Scientist: The target is the ribonuclease VapC3, and the binder is a nanobody.

Target sequence: MPDKAVLDSSILAAMFFKEASSPKALKCAAECDPLTLDLAIVEVGSVAWKQIVFSGESKERALDAFRDCQDFITTACTLIKASDLTEEAFDIAVENKISYYDSLFLAAAQAEEMPLLTLDRRLYEKVKAKKDVRLV

Starting nanobody: EVQLVESGGGLVQPGGSLRLSCAASGFPIDSGSTSWVRQAPGKGLEWIGRIYILGLTYYNPSLQSLVTISRDNSKNTLYLQMNSLRAEDTATYYCARTYSRNGEGGYWGQGTTVTVSS

Modelled complex:
């Protein structure tokens, strides 16, 4: 495990919303000094909403998990402004034909000279030849 | 109906160790995150650390080598292990279940007092 890494929203969500990959996500967070984007807060909010609407989770439990994730992101992570990376992310997204949101996390990792850690196999497979991305 | 009760405080000598307990009632301790916070006499609150819903812990960097937070869900109890205690660790220790960034909207225990005598 690297000393420092950028965590994307897939890892952060798995740390607070129980899923099969949660043990891997928790180990990742325990073993590195995490960085992430402010955008991750918004994406985890969407995950919390989906737990209620599509998975039947109680609003109280989903909101508690979302609050925990926000607390971790804002206190335990080095937070990077997505708005500082918008043009670099365009280049990455166009060159690699990946989503703009994924490219923002890659841009953050590139700017900080650190790996991106992800649970997203599709992202990993698309960029692993050119980018320092690691599937957890 | 929701209650947090700390225990295990007392007098310890410098260099000693102590384990504090925080018993929860009215809710499962693992249904959310819980923090330990302390207040030295005449001082403000100092956040010690937090255990998150799925068991990840995060500590105040200045304390992380001296403290460990753990949780026993079968006893519905949170623990704070403190080592290498010094006079400046004399404080009232609280467990708290808060869910806002400013610590509002939650439940606090009554606190347990730890005195480290030189």
């Amino acid at each position: 495990m690297p000393d420092k890494a950028v965590l994307d929203s897939s890892i952060l969500a798995a740390m607070f919303f129980k899923e099969a990959s949660s043990p891997k996500a928790l180990k990742c967070a325990a073993e590195c000094d995490p960085l992430t984007l402010d955008l991750a807060i918004v994406e985890v909010g969407s995950v919390a909403w989906k737990q209620i609407v599509f998975s039947g989770e109680s609003k109280e439990r989903a909101l508690d998990a979302f609050r925990d994730c926000q607390d971790f992101i804002t206190t335990a992570c080095t937070l990077i402004k997505a708005s500082d990376l918008t043009e670099e992310a365009f280049d990455i997204a166009v060159e690699n034909k990946i989503s703009y949101y994924d490219s923002l996390f890659l841009a953050a990792a590139q700017a900080e000279e650190m790996p991106l850690l992800t649970l997203d196999r599709r992202l990993y497979e698309k960029v692993k030849a050119k980018k320092d991305v690691r599937l957890v | 109906e929701v209650q947090l009760v700390e225990s295990g405080g007392g007098l310890v000598q410098p260099g000693g160790s102590l384990r504090l307990s925080c018993a929860a009632s009215g809710f499962p301790i693992d249904s959310g995150s819980t923090s330990w916070v302390r207040q030295a006499p005449g001082k403000g609150l100092e956040w010690i650390g937090r255990i998150y819903i799925l068991g990840l812990t995060y500590y105040n960097p200045s304390l992380q080598s001296l403290v460990t937070i753990s949780r026993d869900n079968s006893k519905n109890t949170l623990y704070l292990q403190m080592n290498s205690l010094r006079a400046e660790d004399t404080a009232t220790y609280y467990c708290a279940r808060t869910y806002s960034r400013n610590g509002e909207g939650g439940y606090w225990g009554q606190g347990t007092t730890v005195t480290v005598s030189s």

What is the site like?

Colleague: It is mostly helical. The target offers a hydrophobic patch around M15, F16, L26, A29, A30 and F72, beside the acidic D64, D68 and D71. Numbering is sequential along each chain, with no antibody scheme. All structures and outcomes here come from computed predictions of the interface, not from measured affinities.

Scientist: Call the best design so far the parent. What does Y99N do in the nanobody's CDR3?

Colleague: It is predicted to be neutral, so the parent stays. Y99 only grazes target D64 and R67, and asparagine still grazes R67, so the ring seems to contribute little.

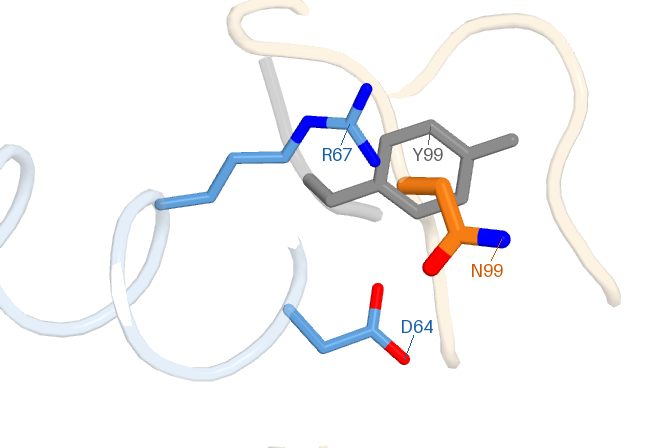
Y99N near target D64 and R67, with the old side chain gray, the new one orange and target residues blue. In every panel, a dashed line is a polar contact in that particular model; the description keeps to bonds found in a majority of the models.

Scientist: What about Y52L, in CDR2?

Colleague: Predicted binding is far weaker. The parent's tyrosine lies against target F16, D68, D71 and F72 and hydrogen-bonds to D71. The variant cannot be placed reliably, but leucine has neither ring nor hydroxyl, and probably cannot serve both the aromatic and the acidic neighbours.

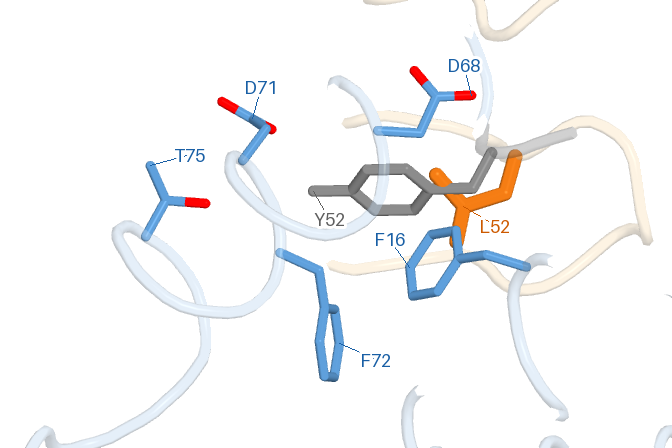
Y52L among target F16, D68, D71 and F72.

Scientist: And L54I, in the same loop?

Colleague: It comes out level in the prediction and is not kept. L54 touches target M15, F16, K18 and L26, while isoleucine retains only M15. Binder L56 also loses target A29, but binder I53 gains contact with target D64 and D68, which may compensate.

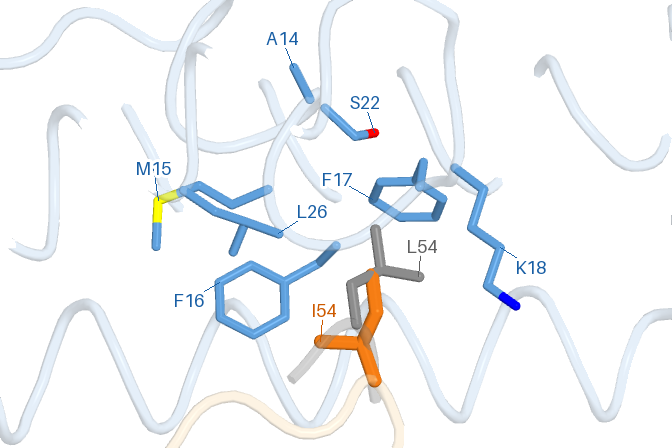
L54I beside target M15, F16, K18 and L26.

Scientist: How do Y58F in CDR2 and Y99Q in CDR3 fare together?

Colleague: Predicted binding is about the same, and the parent stays. Phenylalanine loses the hydrogen bond to the backbone of target T75 but still rests against T75 and A76. Q99 just brushes target R67, and binder I53 gains contact with target D68. The hydroxyl at 58 looks dispensable here.

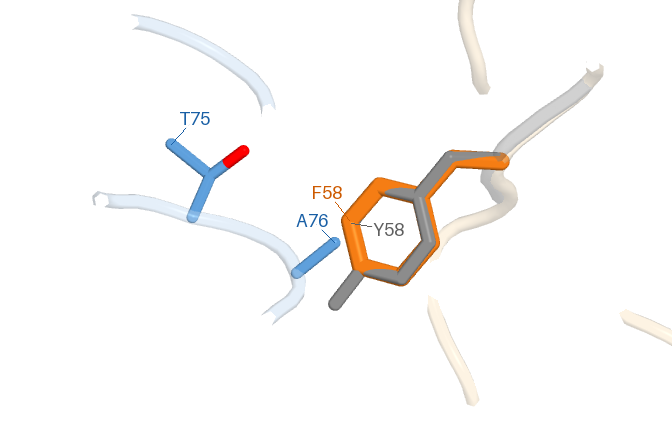
Y58F next to target T75 and A76.

Scientist: What happens with G32N in CDR1 plus Y52E?

Colleague: The pair is predicted to destabilize the complex greatly, and yields no dependable pose. G32 only skims target D68. Glutamate at 52 would remove the ring and bring negative charge near target D68 and D71, a plausible cause, though the two changes are not separated.

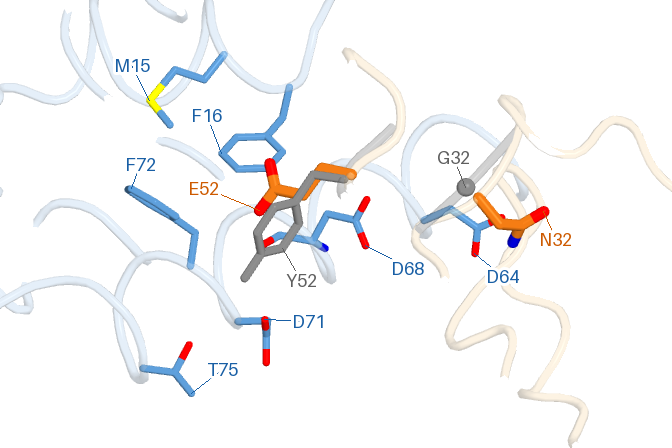
Y52E and G32N laid onto the parent's pose, near target F16, D64, D68, D71 and F72.

Scientist: What does glutamine do in CDR2, with L54Q?

Colleague: That variant comes out far behind in the prediction, with its placement uncertain. Leucine sits among target M15, F16 and L26, where a polar amide would probably shed water without finding good partners. Since isoleucine is tolerated, hydrophobicity seems to matter more than exact shape.

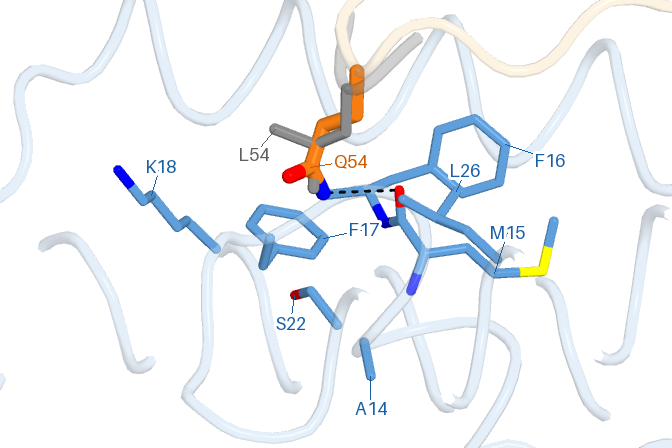
L54Q with target M15, F16, K18 and L26.

Scientist: And S31I in CDR1 with R97S in CDR3?

Colleague: Predicted binding is weaker. In the parent, S31 hardly reaches target D64 and R97 has no steady target partner. The variant has no trustworthy pose, so the contacts explain neither the loss nor which change causes it.

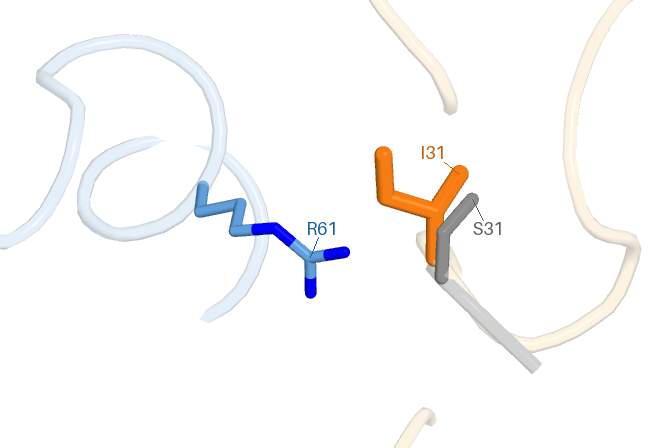
S31I near target R61.

Scientist: What about L56M, in CDR2?

Colleague: It is predicted to be deleterious. Leucine fits against target A29, A30 and F72. Methionine is also hydrophobic, but longer and more flexible, so it may settle less readily in this parent. With no reliable placement, that remains a guess.

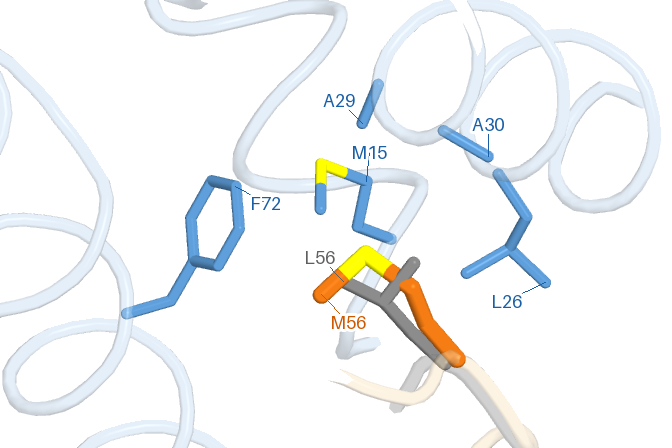
L56M beside target A29, A30 and F72.

Scientist: How does S33R, in CDR1, turn out?

Colleague: Predicted binding is far stronger, and this variant becomes the parent. Serine hydrogen-bonds to target D68. Arginine lies along both D68 and D71, forms salt bridges with them, and hydrogen-bonds to D68 through its own backbone. A long, positive side chain appears well matched to these neighbouring acids.

Elsewhere, binder R50 gains a hydrogen bond to target T75, and binder I53 settles against target A65 and D68. Binder Y58 loses both its hydrogen bond and its packing with T75.

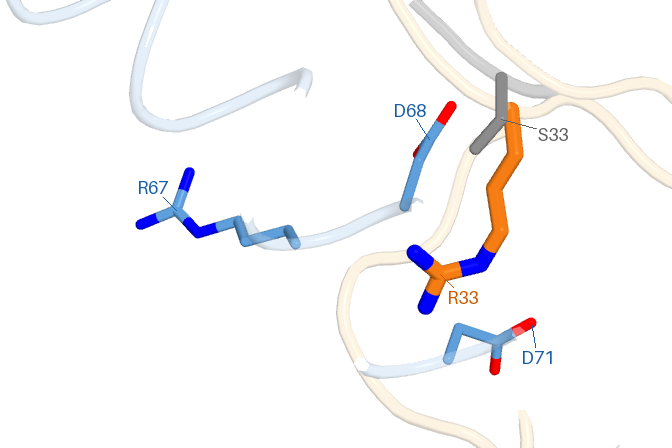
S33R alongside target R67, D68 and D71.

Scientist: On that parent, what do S31A and L54R do?

Colleague: Together they are predicted to be strongly deleterious, and the pose is unresolved. S31 is marginal at target D64, whereas L54 nestles among target M15, F16, F17, K18 and L26. Putting a charge into that largely nonpolar spot is the likelier problem, consistent with L54Q, although S31A may contribute.

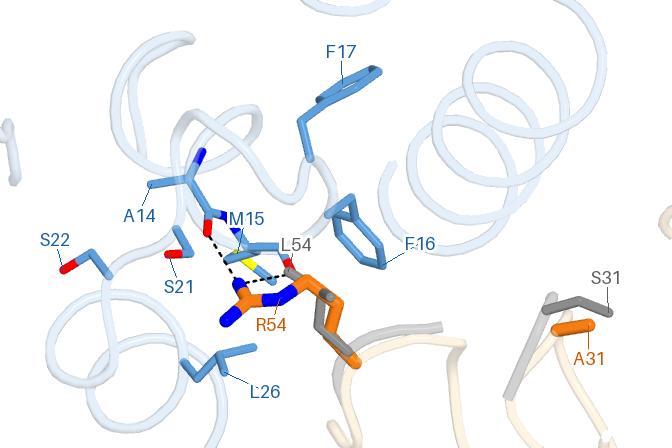
L54R and S31A, with target M15, F16, F17 and L26.

Scientist: What about Y52F?

Colleague: It falls far behind in the prediction. Phenylalanine keeps the ring that meets target F16 and F72 in the parent, but lacks the hydroxyl that bonds to target D71. No convincing pose emerges, yet so small a chemical difference suggests that this hydrogen bond matters greatly.

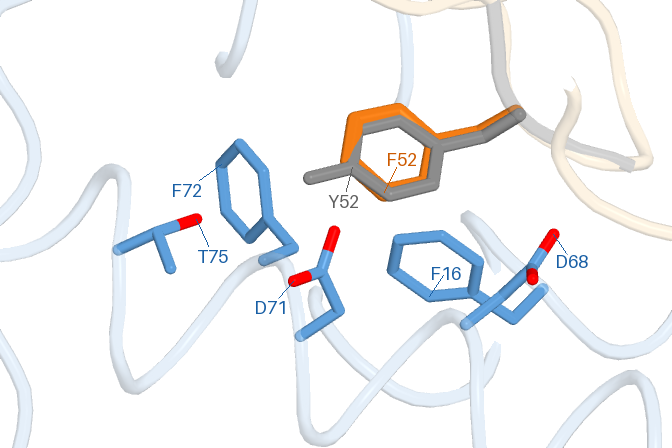
Y52F among target F16, D68, D71 and F72.

Scientist: And T98P with S100G, both in CDR3?

Colleague: The pair is predicted to stabilize the complex, and both changes carry forward. Position 98 has no steady target contact before or after, while G100 gains only a glancing one with target R67. Binder R97 even loses a salt bridge that it makes to target D64 in the parent. These contacts do not explain the gain. Proline restricts the backbone and glycine frees it, so loop shape may be involved.

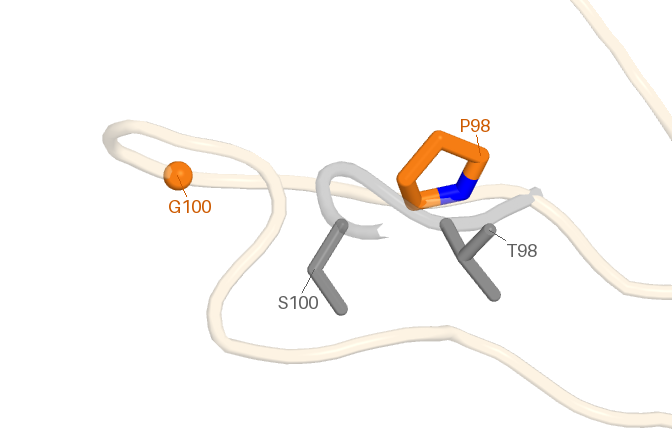
T98P and S100G, with the old binder laid onto the new pose and no target residue close enough to draw.

Scientist: What does R50V do, at the start of CDR2?

Colleague: Predicted binding is essentially unchanged, so R50 stays. Arginine makes a salt bridge to target D71 and a hydrogen bond to target T75. Valine makes no lasting contact, while binder Y58 regains packing with T75. Perhaps R50 is expendable because binder R33 already pairs with D71.

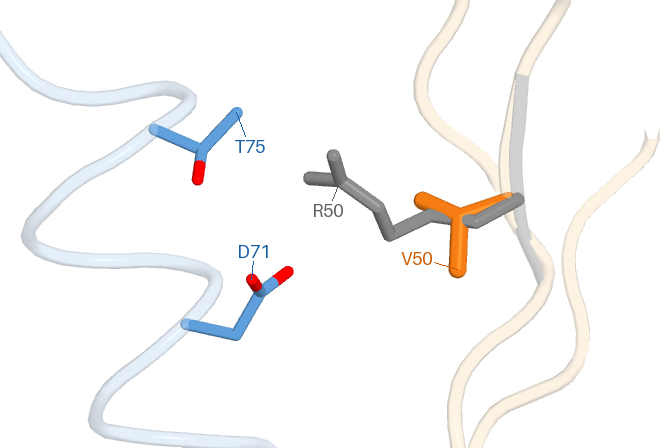
R50V near target D71 and T75.

Scientist: How about Y52I together with Y58V?

Colleague: The prediction puts that variant far behind, without a settled pose. Isoleucine can supply neither Y52's aromatic contact with target F16 and F72 nor its bond to target D71. Y58 rests only against target A76 here. The other changes at 52 make Y52I the main suspect, though this pair cannot prove it.

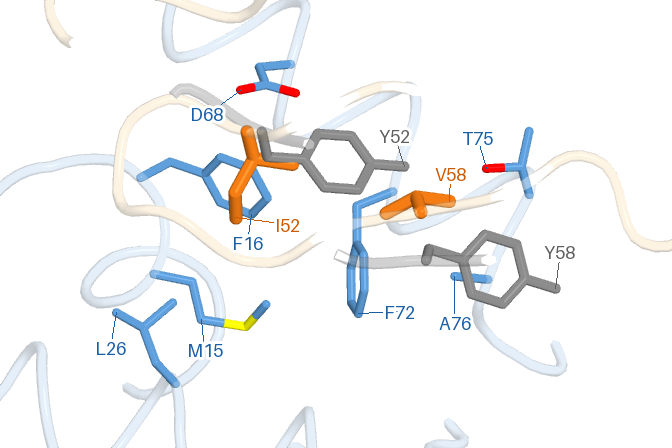
Y52I and Y58V, with target F16, D68, F72, T75 and A76.

Scientist: And R33P, in CDR1?

Colleague: Predicted binding is much weaker, and the nanobody's position becomes uncertain. R33 forms salt bridges with target D68 and D71 and a hydrogen bond to the backbone of target R67. Its own backbone also bonds to D68. Proline has neither a charge nor a backbone NH, so it probably forfeits both kinds of interaction.

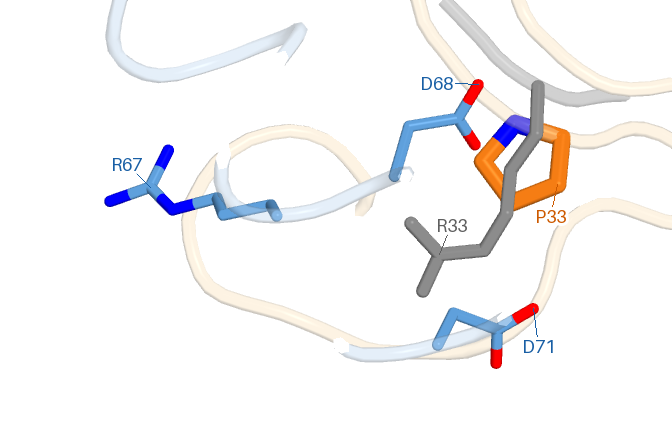
R33P beside target R67, D68 and D71.

Scientist: What happens when S31Y is paired with Y58V?

Colleague: That variant comes out ahead in the prediction and becomes the parent. Where serine scarcely meets target D64, the larger tyrosine lies against target R61, and aromatic rings often suit arginine's flat, charged end. V58 keeps contact with target A76 and adds target F72, a suitable neighbour for a small hydrophobic side chain. Either change, or both, could supply the gain.

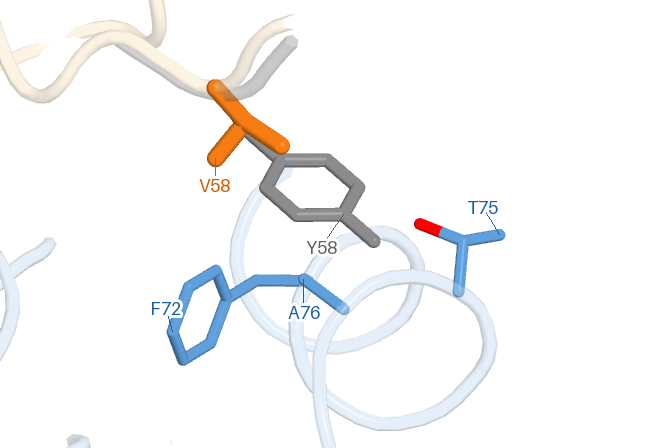
Y58V next to target F72, T75 and A76.

Scientist: What does L56M do on this parent?

Colleague: Here it is predicted to be neutral, and leucine stays. Methionine keeps the contacts with target A29, A30 and F72 and also reaches target M15, without evident benefit. The same change weakens predicted binding in the starting design, so its effect seems to depend on the rest of the binder.

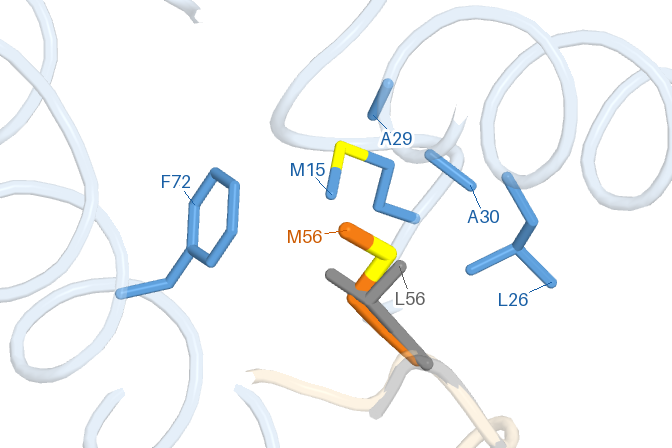
L56M among target M15, A29, A30 and F72.

Scientist: And Y31F with R50Y?

Colleague: They are predicted to destabilize the complex severely. F31 still lies against target R61, but Y50 loses arginine's links to target D71 and T75 and makes no steady replacement. Binder R33 also loses its packing and salt bridge with target D68. Since valine is tolerated at 50 in an earlier parent, the bulky ring may be disturbing R33, although a role for Y31F cannot be excluded.

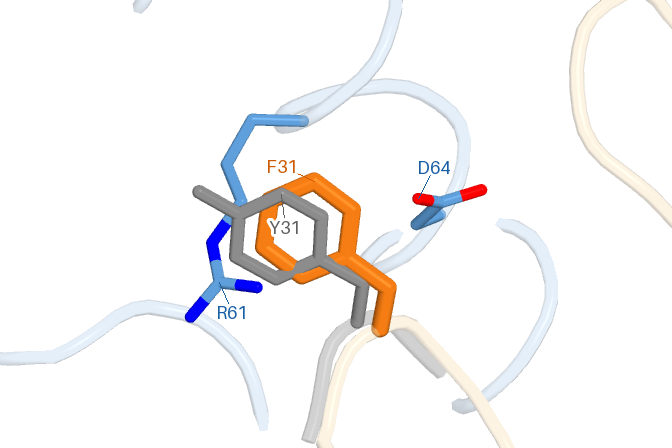
Y31F near target R61 and D64.

Scientist: Which design is best overall?

Colleague: The one carrying S31Y, S33R, Y58V, T98P and S100G. Its predicted binding is far stronger than the starting design's, and its interface is modelled with confidence.

Its sequence: EVQLVESGGGLVQPGGSLRLSCAASGFPIDYGRTSWVRQAPGKGLEWIGRIYILGLTVYNPSLQSLVTISRDNSKNTLYLQMNSLRAEDTATYYCARPYGRNGEGGYWGQGTTVTVSS

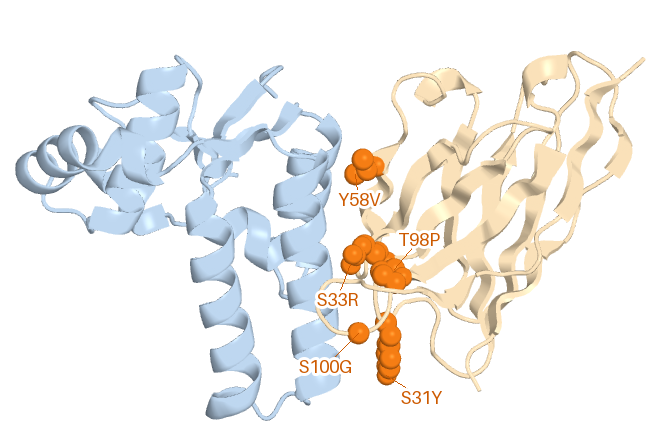
The whole final complex, with the target pale blue, the binder pale orange and side chains that differ from the start as orange spheres.

Scientist: So what does this target want from a binder?

Colleague: The predictions favor CDR1 and CDR2 covering the acidic helix and the hydrophobic patch together. Binder position 33 suits arginine, paired with target D68 and D71. Position 52 calls for tyrosine, with its ring against target F16 and F72 and its hydroxyl at D71. Position 54 needs a hydrophobic side chain such as leucine or isoleucine, and leucine is the safer choice at 56.

Tyrosine at 31 with valine at 58 is favored as a pair, as is proline at 98 with glycine at 100. Position 99 is tolerant, and 50 accepts arginine or valine. The predictions argue against replacing Y52, even with phenylalanine, against proline at 33, and against a polar side chain at 54. On the less direct evidence of paired changes, they also disfavor a charge at 54 and a bulky ring at 50.